Student: The target is a YdhG-like domain-containing protein from the Bacteroidota/Chlorobiota group: MNPLQPVHFRDVGELLEYLPDHERKIVDALRSIIFSCLPGCREKLAYNVPFYSRRKRICFIWPASVPWGNVKKGVRLGFSNGYLLSDELNYLEKGTRKHVYCRDFTSVQEINVDLLKTFLFEAVVVDEELARKKLLKT

The starting minibinder is: MSHIEFLEQNIPALKAESASLRAKLARIIDQYQAGELSKKQFERQFGAVRKRHLDVKAQLEGNQALYAELKAEQ

Where do they meet?

Tutor: Two binder helices cover the target's helix from Asp114 to Glu129 and its loop from Leu85 to Leu89. All structures and effects here are computed, with outcomes judged by interface scores rather than experiments.

Student: What about binder Asp30 to Asn? Asp30 sits near the target's Asp114.

Tutor: It is superior by the score and becomes the current lead. Asn30 hydrogen-bonds to Asp114, probably turning repulsion between negative charges into attraction.

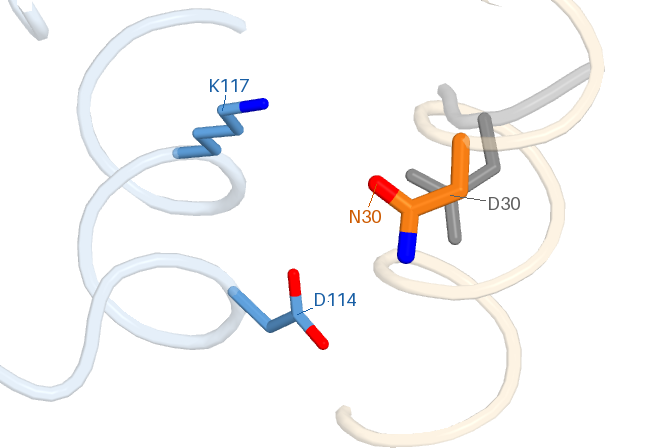
Binder Asp30 to Asn, with the old side chain gray, the new one orange, and target Asp114 and Lys117 blue. These views use one predicted model apiece and draw its polar contacts as dashes; the description keeps to bonds found in a majority of the models.

Student: And changing that hydrogen-bonding Asn30 to Glu?

Tutor: The mutant is far inferior. Glu30 makes no lasting target contact and likely restores the repulsion.

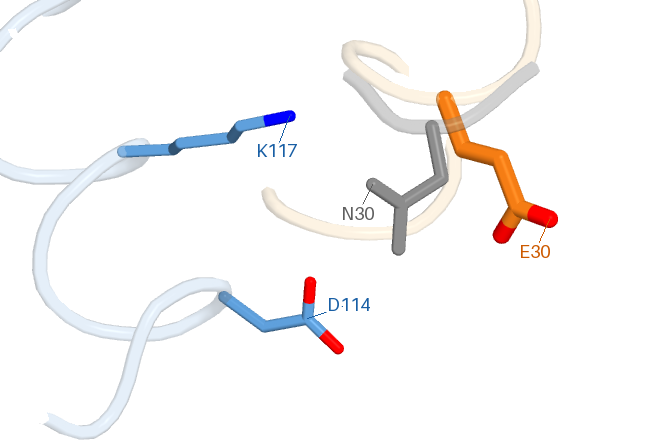
Binder Asn30 to Glu, beside target Asp114 and Lys117.

Student: Binder Ser18 hydrogen-bonds to target Glu88 and touches Leu89. What does Ser18 to Asn do?

Tutor: By the score, it is inferior. Asn18 still touches Glu88 but loses the hydrogen bond and Leu89, perhaps because a larger residue fits poorly against this loop.

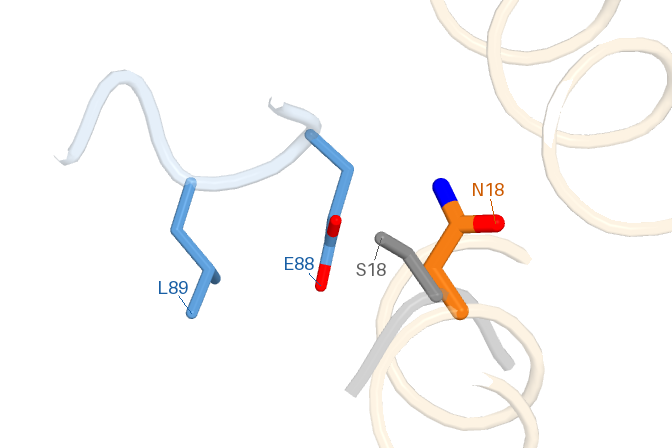
Binder Ser18 to Asn, beside target Glu88 and Leu89.

Student: Binder Arg22 hydrogen-bonds to the target's Thr118 and Ser86 backbone, and rests against Leu115 and Phe119. How about Arg22 to Met?

Tutor: That is far inferior. The mutant has no reliably predicted placement, so blaming methionine's inability to donate hydrogen bonds from its side chain is only an inference.

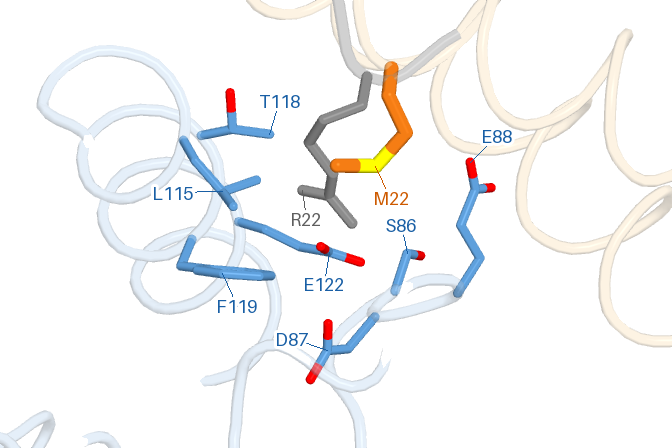
Binder Arg22 to Met, among target Ser86, Glu88, Leu115, Thr118 and Phe119.

Student: Binder Phe42 leans on target Phe121. What happens with Phe42 to Ile?

Tutor: It is far inferior by the score. Ile42 still touches Phe121, so the contacts hardly explain the drop, though pairing aromatic rings may matter.

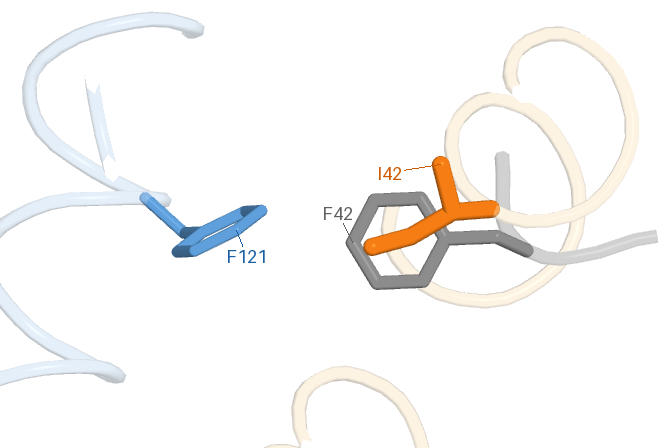
Binder Phe42 to Ile, beside target Phe121.

Student: And binder Ala26 to Tyr, where alanine touches target Asp114?

Tutor: This replacement is far inferior, although Tyr26 hydrogen-bonds to Asp114 and reaches target Thr118. Binder Arg22 loses its packing against Thr118, suggesting that the ring crowds it.

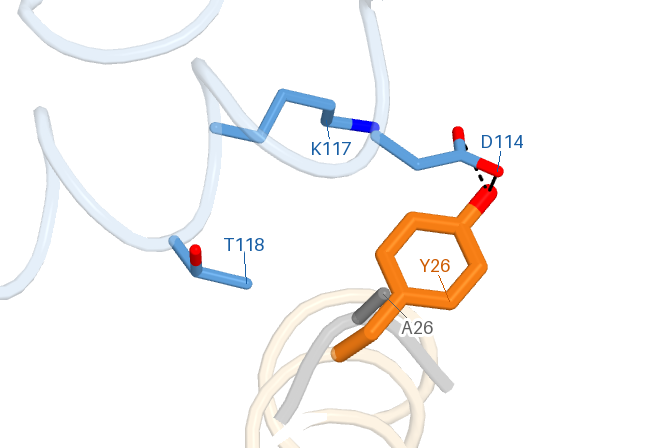
Binder Ala26 to Tyr, beside target Asp114, Lys117 and Thr118.

Student: Back at target Glu88 and Leu89, what about binder Ser18 to Gly?

Tutor: Superior by the score, it joins Asn30 in the current lead. Gly18 only grazes Glu88, while binder Arg22 regains a salt bridge to that glutamate. The Asn18 mutant also has the bridge, so small size is the likelier explanation.

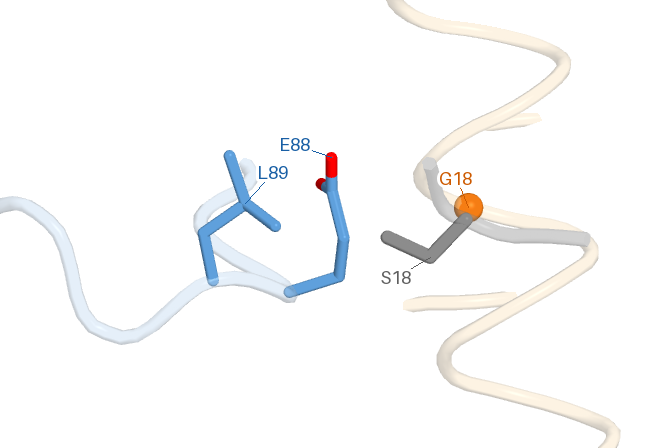
Binder Ser18 to Gly, beside target Glu88 and Leu89.

Student: Binder Arg50 forms salt bridges with target Glu122 and Glu129 and touches Val125. How does Arg50 to Lys fare?

Tutor: It is inferior. Lys50 touches Glu122 and Val125 but loses both bridges. Arginine's broad charged group probably spans the glutamates as lysine's amine cannot.

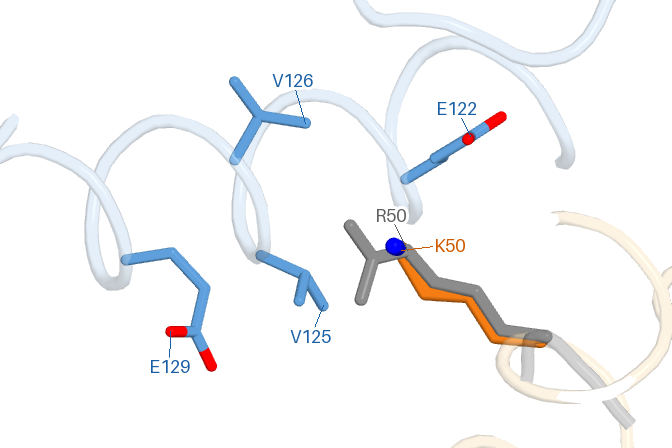
Binder Arg50 to Lys, beside target Glu122, Val125 and Glu129.

Student: What of binder Arg22 to His, now that the arginine also pairs with target Glu88?

Tutor: The score ranks it inferior. His22 keeps the hydrogen bonds to target Ser86 and Thr118 and the contacts with Leu115 and Phe119, so the missing salt bridge is the likely cost.

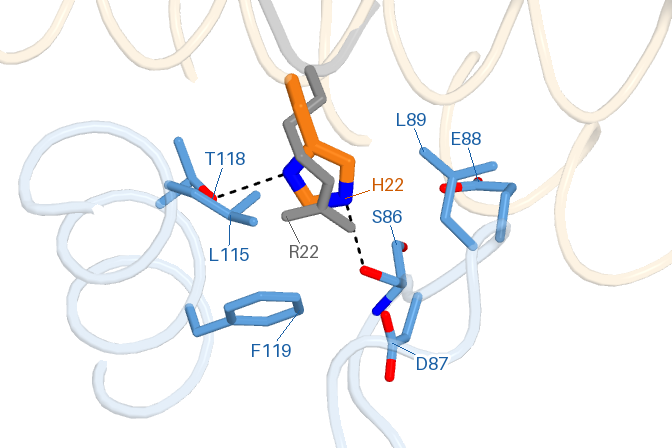
Binder Arg22 to His, among target Ser86, Glu88, Leu115, Thr118 and Phe119.

Student: Binder Ala19 scarcely reaches target Glu88. What about Ala19 to Glu?

Tutor: That mutant is inferior. Glu19 touches target Leu89 and makes a backbone hydrogen bond with Glu88, but bringing negative charges together may outweigh both.

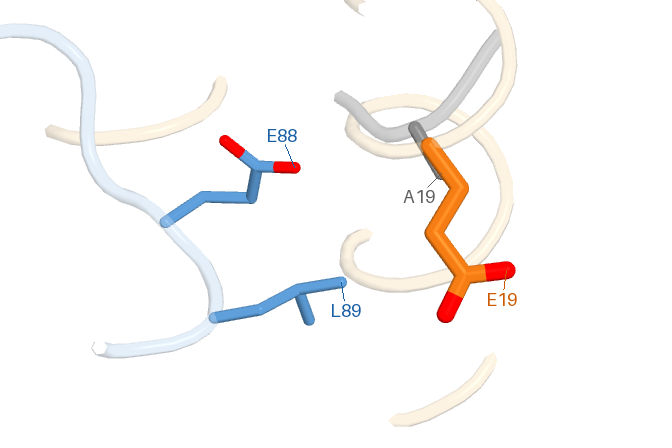
Binder Ala19 to Glu, beside target Glu88 and Leu89.

Student: And binder Arg22 to Leu, where arginine links the target's loop and helix?

Tutor: It is far inferior. Leu22 touches target Leu115 and Thr118 but makes no hydrogen bond or salt bridge. Histidine's milder loss suggests that those hydrogen bonds matter.

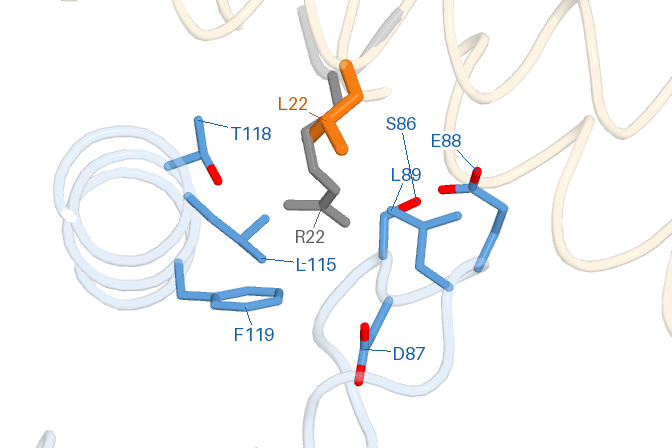
Binder Arg22 to Leu, among target Ser86, Glu88, Leu115, Thr118 and Phe119.

Student: Binder His53 touches target Ser86 and hydrogen-bonds to Glu88. What does His53 to Ala do?

Tutor: It is about level by the score, so the current lead stands. Ala53 hardly reaches either residue, but binder Arg22 gains a hydrogen bond to Ser86 and a salt bridge to target Glu122, possibly compensating.

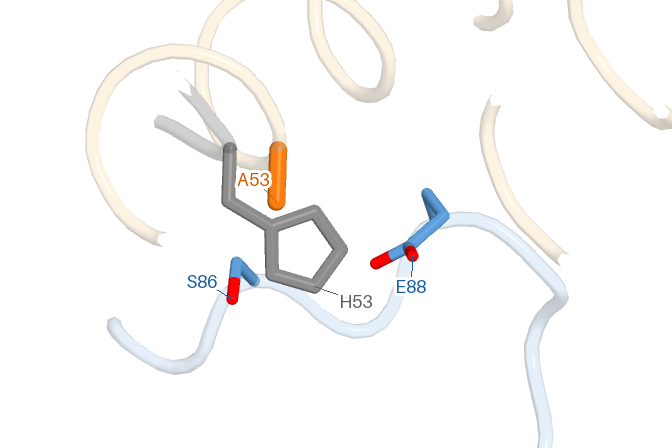
Binder His53 to Ala, beside target Ser86 and Glu88.

Student: Binder Ala26 now just brushes target Asp114 and Thr118. How about Ala26 to Asn?

Tutor: It roughly ties and is not kept. Asn26 hydrogen-bonds to the Asp114 backbone. A modest side chain seems to fit where tyrosine does not, without a net benefit.

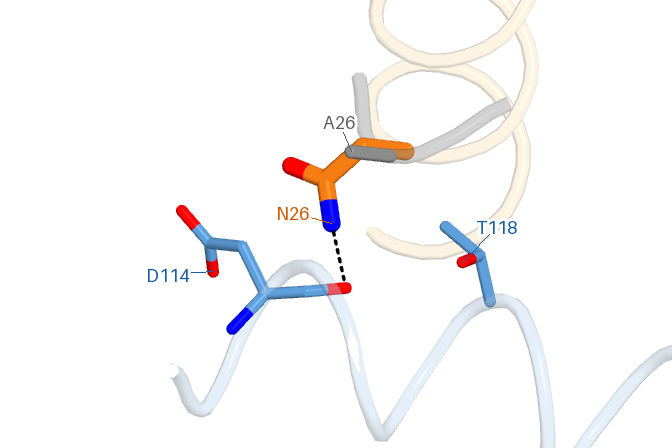
Binder Ala26 to Asn, beside target Asp114 and Thr118.

Student: Binder Ile29 nestles against target Lys117, Thr118 and Phe121. What about Ile29 to Gln?

Tutor: By the score it is far inferior. Its predicted placement is too uncertain to give contacts, but a polar amide presumably suits this largely nonpolar patch poorly.

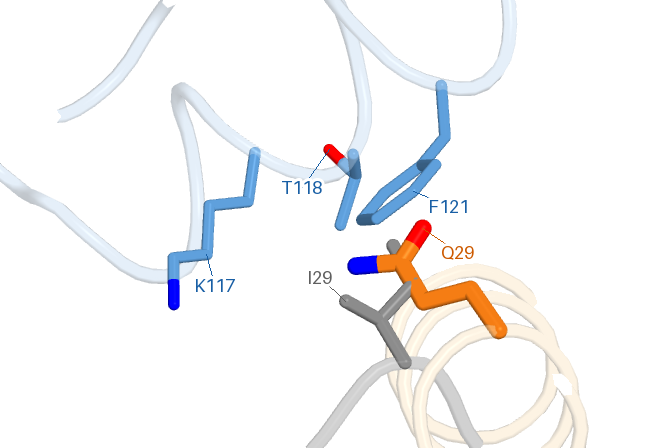
Binder Ile29 to Gln, beside target Lys117, Thr118 and Phe121.

Student: And binder Ala19 to Val, where alanine skims target Glu88?

Tutor: This replacement is superior and enters the current lead. Val19 and binder Lys15 both meet target Leu89. The Glu19 mutant makes those contacts too, so valine's advantage is probably nonpolar packing without a negative charge.

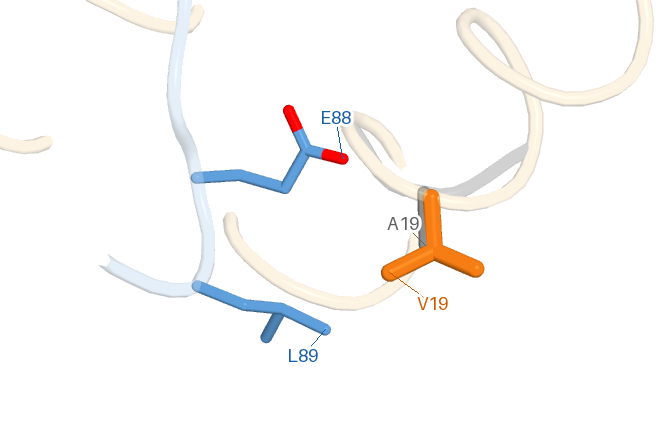
Binder Ala19 to Val, beside target Glu88 and Leu89.

Student: Binder Leu25 has only glancing contact with target Thr118. What happens with Leu25 to Tyr?

Tutor: The mutant is far inferior. Tyr25 presses against Thr118, but binder Asn30 loses its bond to target Asp114, and binder Arg22 switches its salt bridge from target Glu88 to Glu122. The bulk probably disturbs its neighbors.

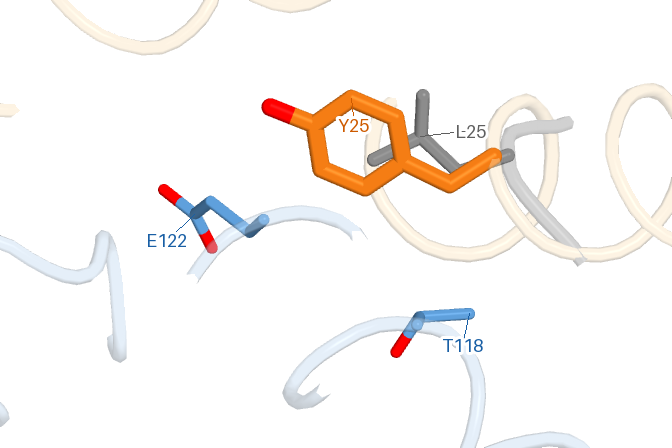
Binder Leu25 to Tyr, beside target Thr118 and Glu122.

Student: With Val19 present, what about binder His53 to Ala? The histidine still contacts target Ser86 and Glu88.

Tutor: Here it is inferior by the score. Ala53 again nearly loses both contacts. This time binder Arg22 gains no bridge to target Glu122, which may explain the difference.

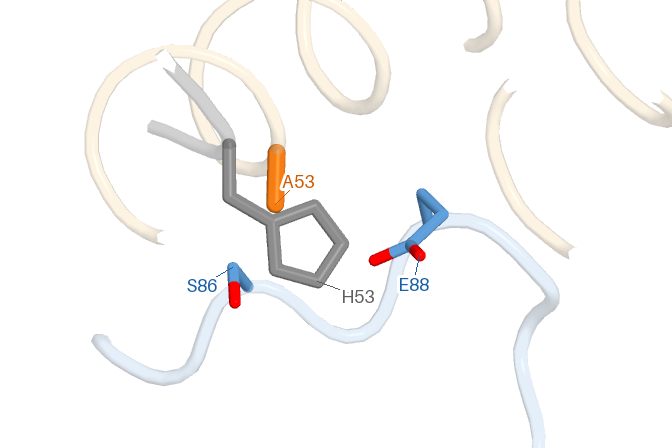
Binder His53 to Ala in the Val19 design, beside target Ser86 and Glu88.

Student: Which design ranks highest overall?

Tutor: The one combining Ser18 to Gly, Ala19 to Val and Asp30 to Asn, which is far superior to the start by the score and has a confidently predicted interface. Its sequence is: MSHIEFLEQNIPALKAEGVSLRAKLARIINQYQAGELSKKQFERQFGAVRKRHLDVKAQLEGNQALYAELKAEQ

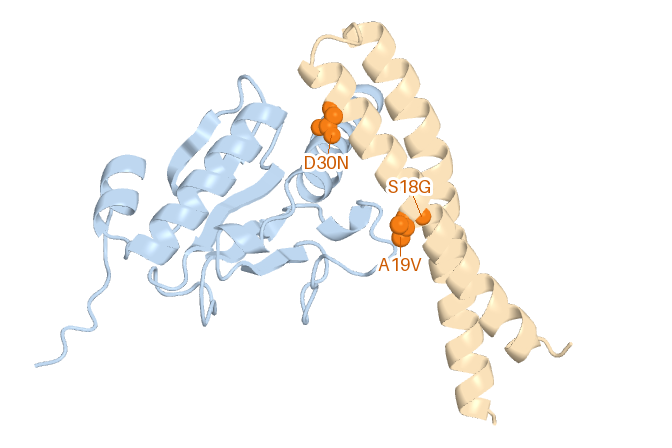
The final complex, with the target pale blue, the binder pale orange, and replacements Gly18, Val19 and Asn30 as orange spheres.

Student: So what does this target want from a binder?

Tutor: The predictions favor a nonpolar center, with binder Ile29 and aromatic Phe42 against target Phe121. They also favor two binder arginines: Arg22, linking the target's Ser86 and Glu88 to Thr118, and Arg50, pairing with its Glu122 and Glu129. Facing the target loop, they prefer tiny Gly18 and nonpolar Val19, with His53 retained alongside them. Opposite target Asp114, they prefer neutral, hydrogen-bonding Asn30.

They disfavor acids at binder positions 19 and 30, bulky tyrosine at 25 and 26, and polar glutamine at 29. Even similar residues, such as lysine at 50 or isoleucine at 42, are predicted to be poor substitutes.